Biochemist: The target is a DUF1330 domain-containing protein from leotiomyceta, with this sequence: MAKWKHLLDNIPSDFPEDKPVFMLNLLQFYDQAQYPTGSKHSPCSGKEAWVVRYVTEFRRLATEAGGFELAYLGLPASKIVGEDGEKWDAVVLVKYTNIETFRKTLGSDDYAVTAAEHRDAALKDWKLIASTQVIIPE

The starting binder is a nanobody, numbered sequentially along its chain: QLQLVESGGGLVQAGGSMRLSCAASGTLEILAAGWHRQAPGKQRELVAKIFETKPDYDDSVKGRFTISRDNTKNTVYLQMNSLKVEDTAVYYCAAQVNWFDTFDYWGQGTQVTVSS

Structural biologist: All the structures and binding outcomes here are computed predictions, not laboratory measurements.

Biochemist: Does L31F, in the binder's CDR1, sacrifice binding strength?

Structural biologist: No, predicted strength is about the same. The leucine rests against V51 on a target helix, while phenylalanine finds no lasting partner. Elsewhere, binder K54 gains packing against target E48, and binder E52 loses its packing against target K47. These shifts may offset one another. The parent sequence keeps L31.

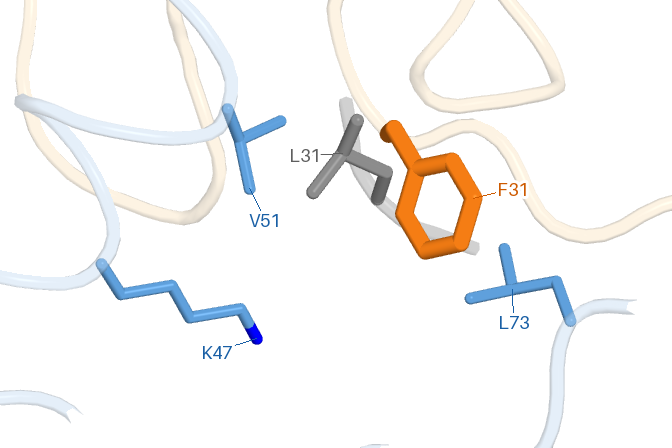
L31F is shown with target K47, V51 and L73, with the old side chain gray, the new one orange and the target's residues blue. Here and below, any dashes link polar atoms that lie close in one sampled model; the description keeps to bonds found in a majority of the models.

Biochemist: True or false: D101Y, in CDR3, makes the nanobody a weaker binder.

Structural biologist: False, it is predicted to bind more strongly. Aspartate only grazes the target's helical R59, whereas tyrosine lies against it, and the backbone of binder F100 gains a hydrogen bond to that arginine. A neutral, polar side chain may help the loop settle here. D101Y joins the parent sequence.

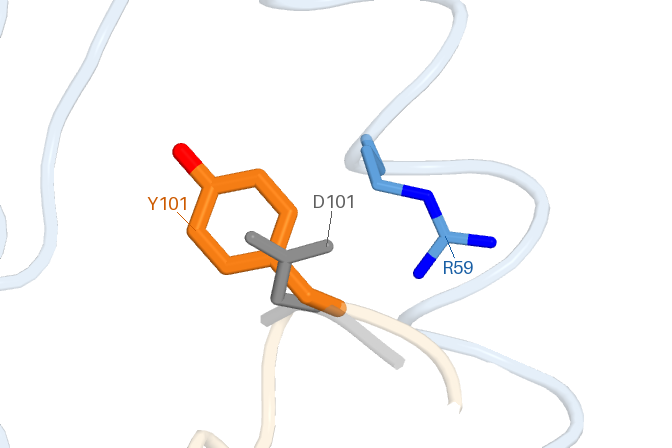
D101Y is shown beside target R59.

Biochemist: Is E29R, in CDR1, tolerated without loss of affinity?

Structural biologist: No, predicted affinity is lost. Glutamate makes only glancing contact with L75 in a target loop, and with arginine the binder cannot be placed reliably. Positive charge or extra length may be unwelcome, but the contacts do not establish why. E29 stays.

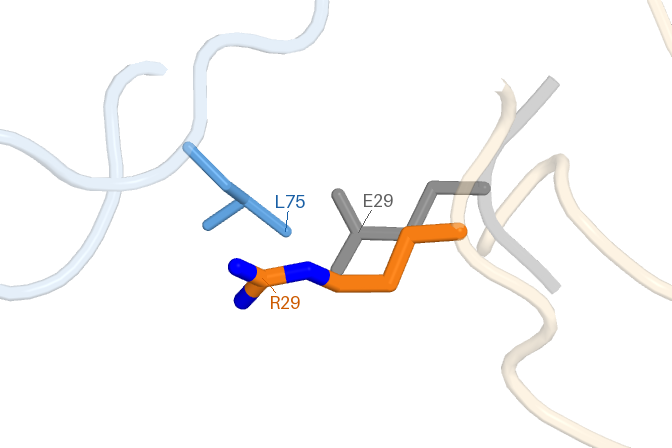
E29R is shown beside target L75.

Biochemist: Does E29I leave the binder's affinity intact?

Structural biologist: Yes, computed affinity is essentially intact. Isoleucine brushes target L75 just as glutamate does. This suggests that the negative charge is dispensable, and that a hydrophobic replacement gains little from so light a contact. The parent sequence is unchanged.

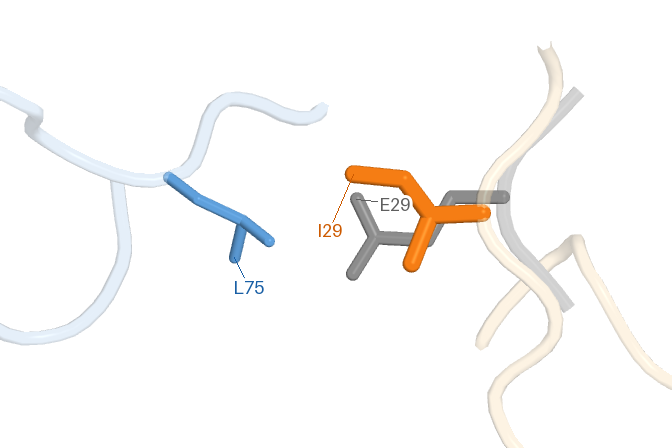
E29I is shown beside target L75.

Biochemist: What consequence does F51Y, in CDR2, have for binding?

Structural biologist: Predicted binding becomes much weaker. Phenylalanine sits against the target's helical K47, E48 and V52, while the tyrosine variant has no dependable binding arrangement. Tyrosine adds only a hydroxyl, so the site may lack room for it or a partner to hydrogen-bond with it. F51 stays.

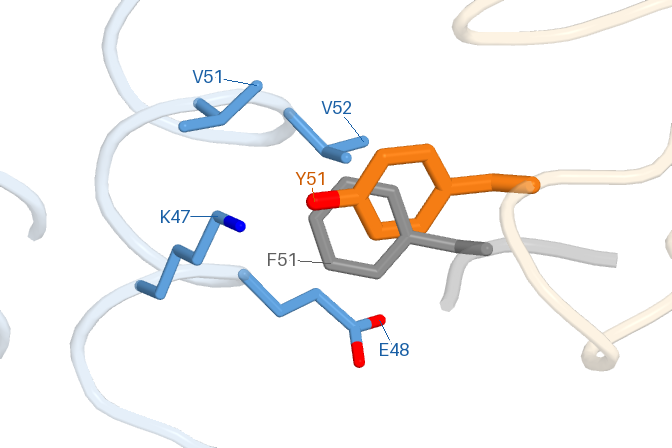
F51Y is shown with target K47, E48, V51 and V52.

Biochemist: Does L31I sacrifice binding strength?

Structural biologist: No, modelled strength improves. Leucine leans on target V51, whereas isoleucine only skims target K47 and V51. The gains appear in CDR3, where binder N98 now meets target L70 and binder F100 meets target V94. Branching nearer the backbone may let that neighbouring loop seat better. L31I is carried forward.

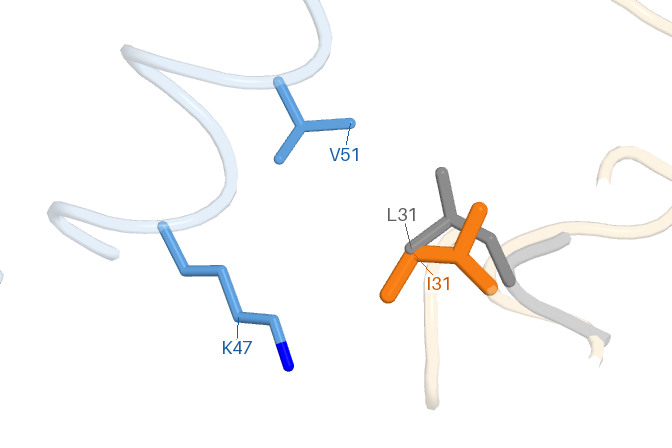
L31I is shown with target K47 and V51.

Biochemist: True or false: N98I, in CDR3, weakens binding.

Structural biologist: True, the predicted loss is large. Asparagine rests on L70 in a target strand, and with isoleucine the binder's placement becomes uncertain. A hydrophobic residue might seem a natural partner for leucine, but the loop may depend on asparagine's shape or polarity. N98 stays.

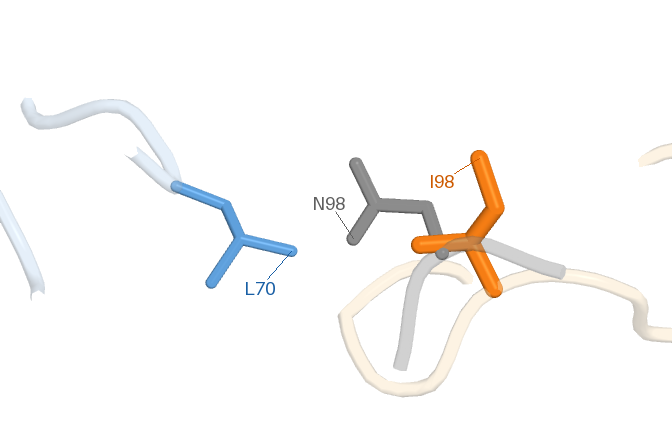
N98I is shown beside target L70.

Biochemist: Is F100L, also in CDR3, tolerated without loss of affinity?

Structural biologist: No, computed affinity falls sharply. Phenylalanine nestles among the target's helical W50, V55 and F58 and its strand residues F68, L70, V92 and V94. Leucine loses target F58 and V92, along with the backbone hydrogen bond to target R59. It probably underfills this hydrophobic pocket. F100 stays.

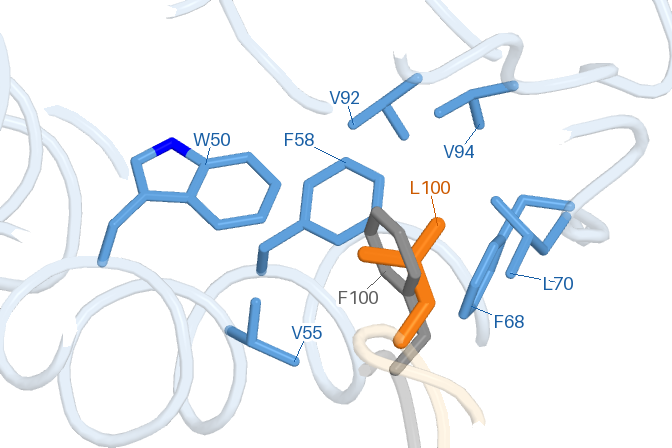
F100L is shown with target W50, V55, F58, F68, L70, V92 and V94.

Biochemist: With I31 now in the parent sequence, does F51Y leave affinity intact?

Structural biologist: No, predicted affinity drops steeply. Here phenylalanine contacts target K47, E48, V51 and V52, and tyrosine again yields no trustworthy complex. The change in CDR1 does not appear to make the hydroxyl any easier to accommodate, and the edit is set aside.

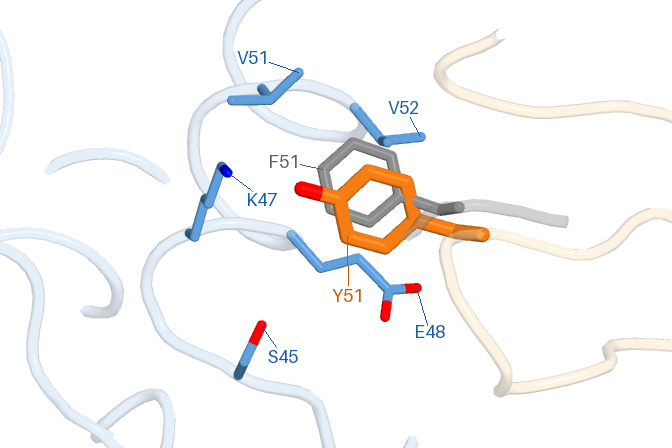
F51Y is shown with target S45, K47, E48, V51 and V52.

Biochemist: What does W99F, in CDR3, do to binding?

Structural biologist: Modelled binding becomes far weaker. Tryptophan spans target F29, K47, W50, V51, L73, L75 and A90, bridging helix, strands and loop. The phenylalanine variant cannot be positioned with confidence. Its smaller ring probably cannot cover the same broad, mostly nonpolar surface. W99 stays.

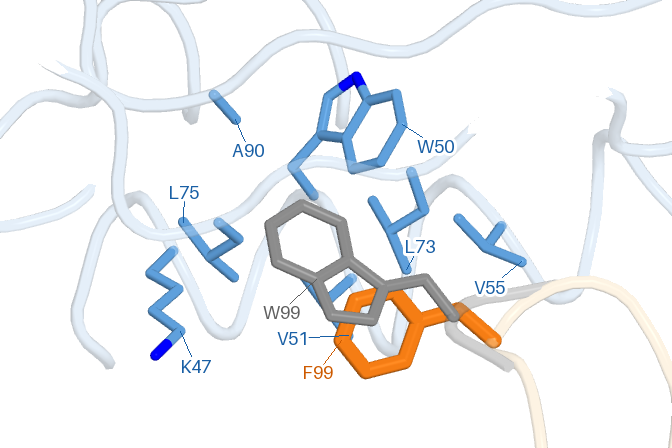
W99F is shown with target K47, W50, V51, V55, L73, L75 and A90.

Biochemist: Does W99L sacrifice binding strength?

Structural biologist: Yes, a great deal of predicted strength is lost. Tryptophan's extensive contacts give way to an uncertain arrangement. Leucine is hydrophobic but has no wide, flat face, which suggests that being nonpolar is not enough here. The parent sequence is unchanged.

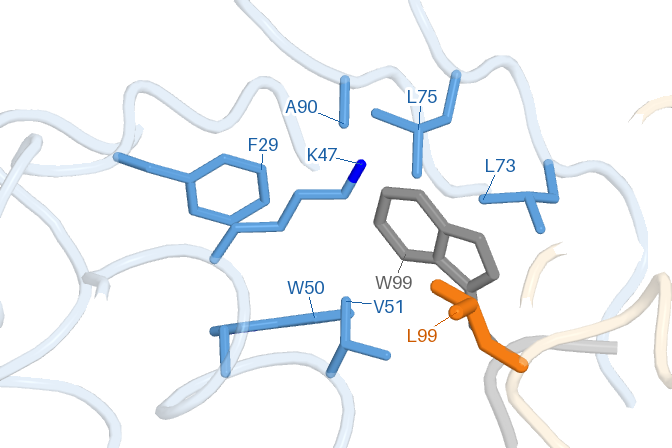
W99L is shown with target F29, K47, W50, V51, L73, L75 and A90.

Biochemist: True or false: W99H makes the nanobody a weaker binder.

Structural biologist: True, it is expected to be much weaker, again without a reliable placement. Histidine keeps an aromatic ring with a nitrogen, but is smaller and more polar. Taken together, these replacements suggest that the patch around target W50 and L73 needs the whole indole. W99 is retained.

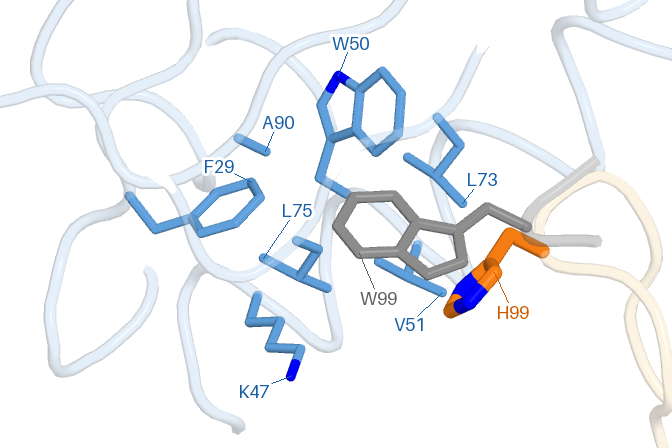
W99H is shown with target F29, K47, W50, V51, L73, L75 and A90.

Biochemist: Does Y101F leave the binder's affinity intact?

Structural biologist: No, computed affinity drops greatly. Both rings lie against target R59, but with phenylalanine, binder N98 loses its contact with target L70. The hydroxyl may help hold CDR3 in shape, although the contacts do not fully explain so large a loss. Y101 stays.

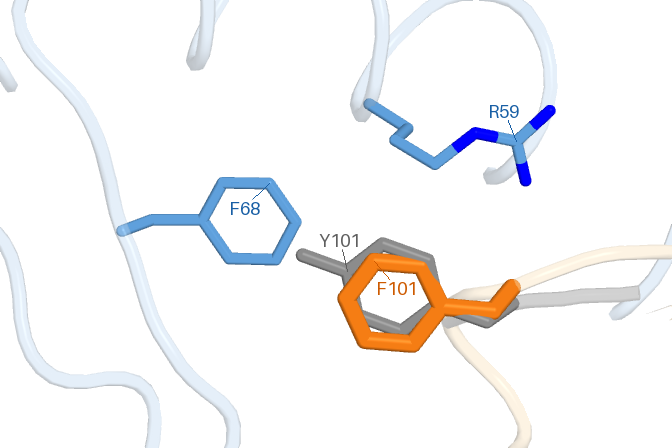
Y101F is shown with target R59 and F68.

Biochemist: What consequence does F51W have for binding?

Structural biologist: Predicted binding becomes far weaker. Phenylalanine fits against target K47, E48, V51 and V52, whereas tryptophan leaves the complex poorly defined. Like tyrosine, it adds bulk and a polar group, and either could disturb a close fit against the helix. The edit is not kept.

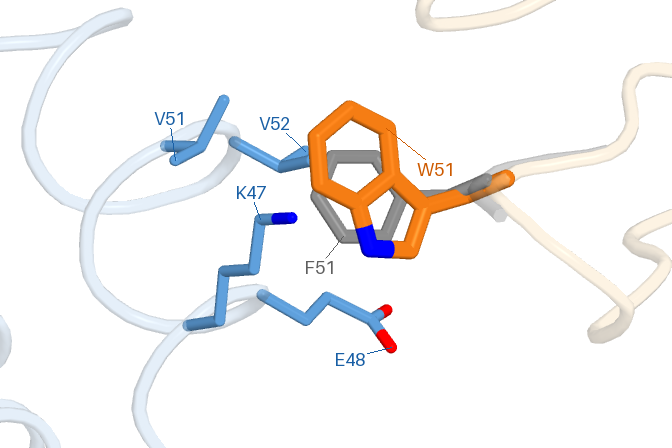
F51W is shown with target K47, E48, V51 and V52.

Biochemist: Does T102E, in CDR3, sacrifice binding strength?

Structural biologist: No, predicted strength improves. Threonine and glutamate both make only marginal contact with target R59. A negative charge near that arginine could add longer-range attraction, but this is an inference, since no salt bridge appears. T102E enters the parent sequence.

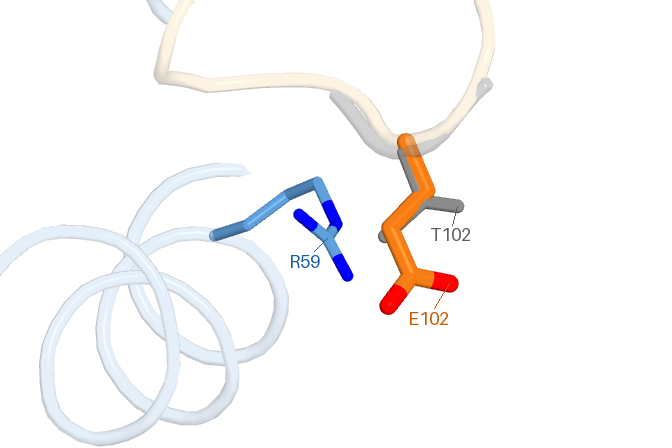
T102E is shown beside target R59.

Biochemist: True or false: with E102 in the binder, F51Y weakens binding.

Structural biologist: True, modelled binding is much weaker. Tyrosine keeps phenylalanine's contacts with target E48 and V52 but loses target V51. Binder E52 also loses its packing and salt bridge with target K47, and binder N98 parts from target L70. The hydroxyl seems to unsettle the wider interface. F51 stays.

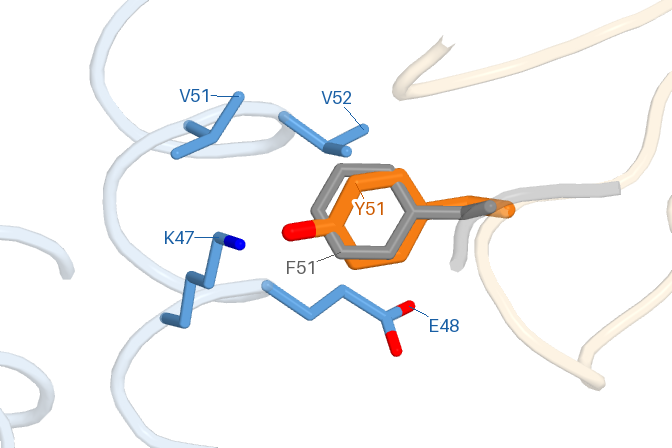
F51Y is shown with target K47, E48, V51 and V52.

Biochemist: Is Y101T tolerated without loss of affinity?

Structural biologist: Yes, predicted affinity is about unchanged. In this parent sequence, tyrosine rests on target R59 and F68. Threonine only grazes R59, and binder K54 comes near the like-charged target R53, so the contacts do not explain the tolerance. Threonine shares the hydroxyl that phenylalanine lacks, which may matter, but this variant also carries E102 and the Y101F variant does not. Y101 stays.

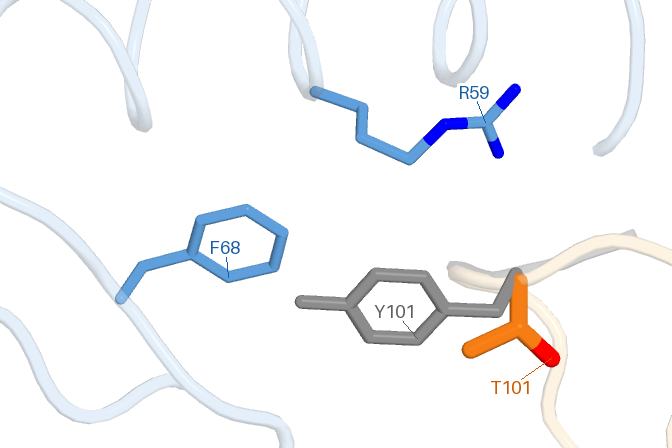
Y101T is shown with target R59 and F68.

Biochemist: Does L28F, in CDR1, leave affinity as it is?

Structural biologist: No, computed affinity actually increases. Neither leucine nor phenylalanine keeps a stable contact with the target, so the interface offers no direct explanation. An effect on the shape of CDR1 is possible. L28F is carried forward.

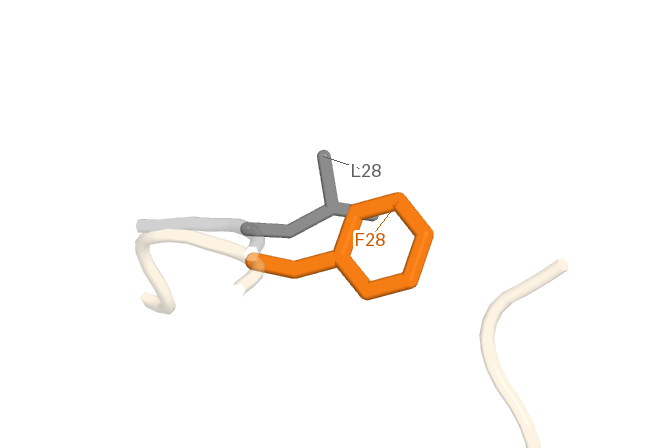
L28F is shown with no target residue close enough to be drawn.

Biochemist: Which variant ranks highest overall?

Structural biologist: The one carrying L28F/L31I/D101Y/T102E. It is predicted to bind far better than the starting nanobody, and its interface is modelled with confidence. Its sequence is: QLQLVESGGGLVQAGGSMRLSCAASGTFEIIAAGWHRQAPGKQRELVAKIFETKPDYDDSVKGRFTISRDNTKNTVYLQMNSLKVEDTAVYYCAAQVNWFYEFDYWGQGTQVTVSS

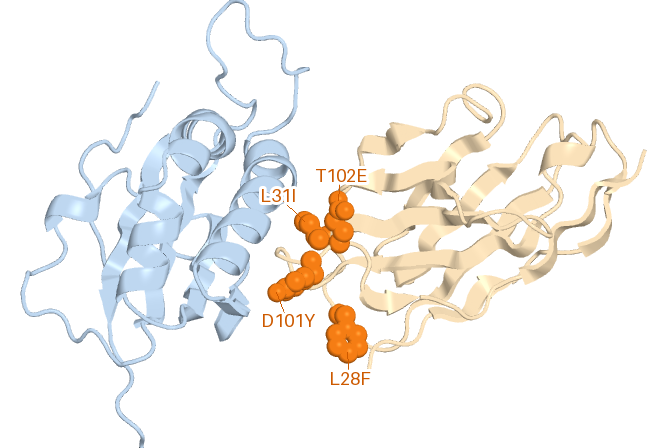
The whole final complex is shown with the target pale blue, the binder pale orange and the side chains of L28F/L31I/D101Y/T102E as orange spheres.

Biochemist: What does this target want from a binder?

Structural biologist: The predictions favor a core of closely fitted aromatic side chains. Binder W99 covers the broad patch that includes target F29, W50 and L73. Binder F100 fills the pocket lined by target F58, F68 and V92, and its backbone hydrogen-bonds to target R59. Binder F51 lies along the helical surface from target K47 to V52.

Around that core, binder N98 meets target L70, and binder E52 and K54 form salt bridges with target K47 and E48, respectively, though no variant edits those charges. Near target R59, the predictions favor tyrosine at binder position 101 and glutamate at 102, with threonine a comparable choice at 101 when that glutamate is present. In CDR1 they favor I31 and F28, probably for indirect reasons.

They argue against shrinking binder W99 or F100, adding bulk or polarity to F51, and placing isoleucine at 98, phenylalanine at 101 or arginine at 29. Even adding or removing a single hydroxyl can carry a large predicted cost, so the aromatic residues are not interchangeable on this surface.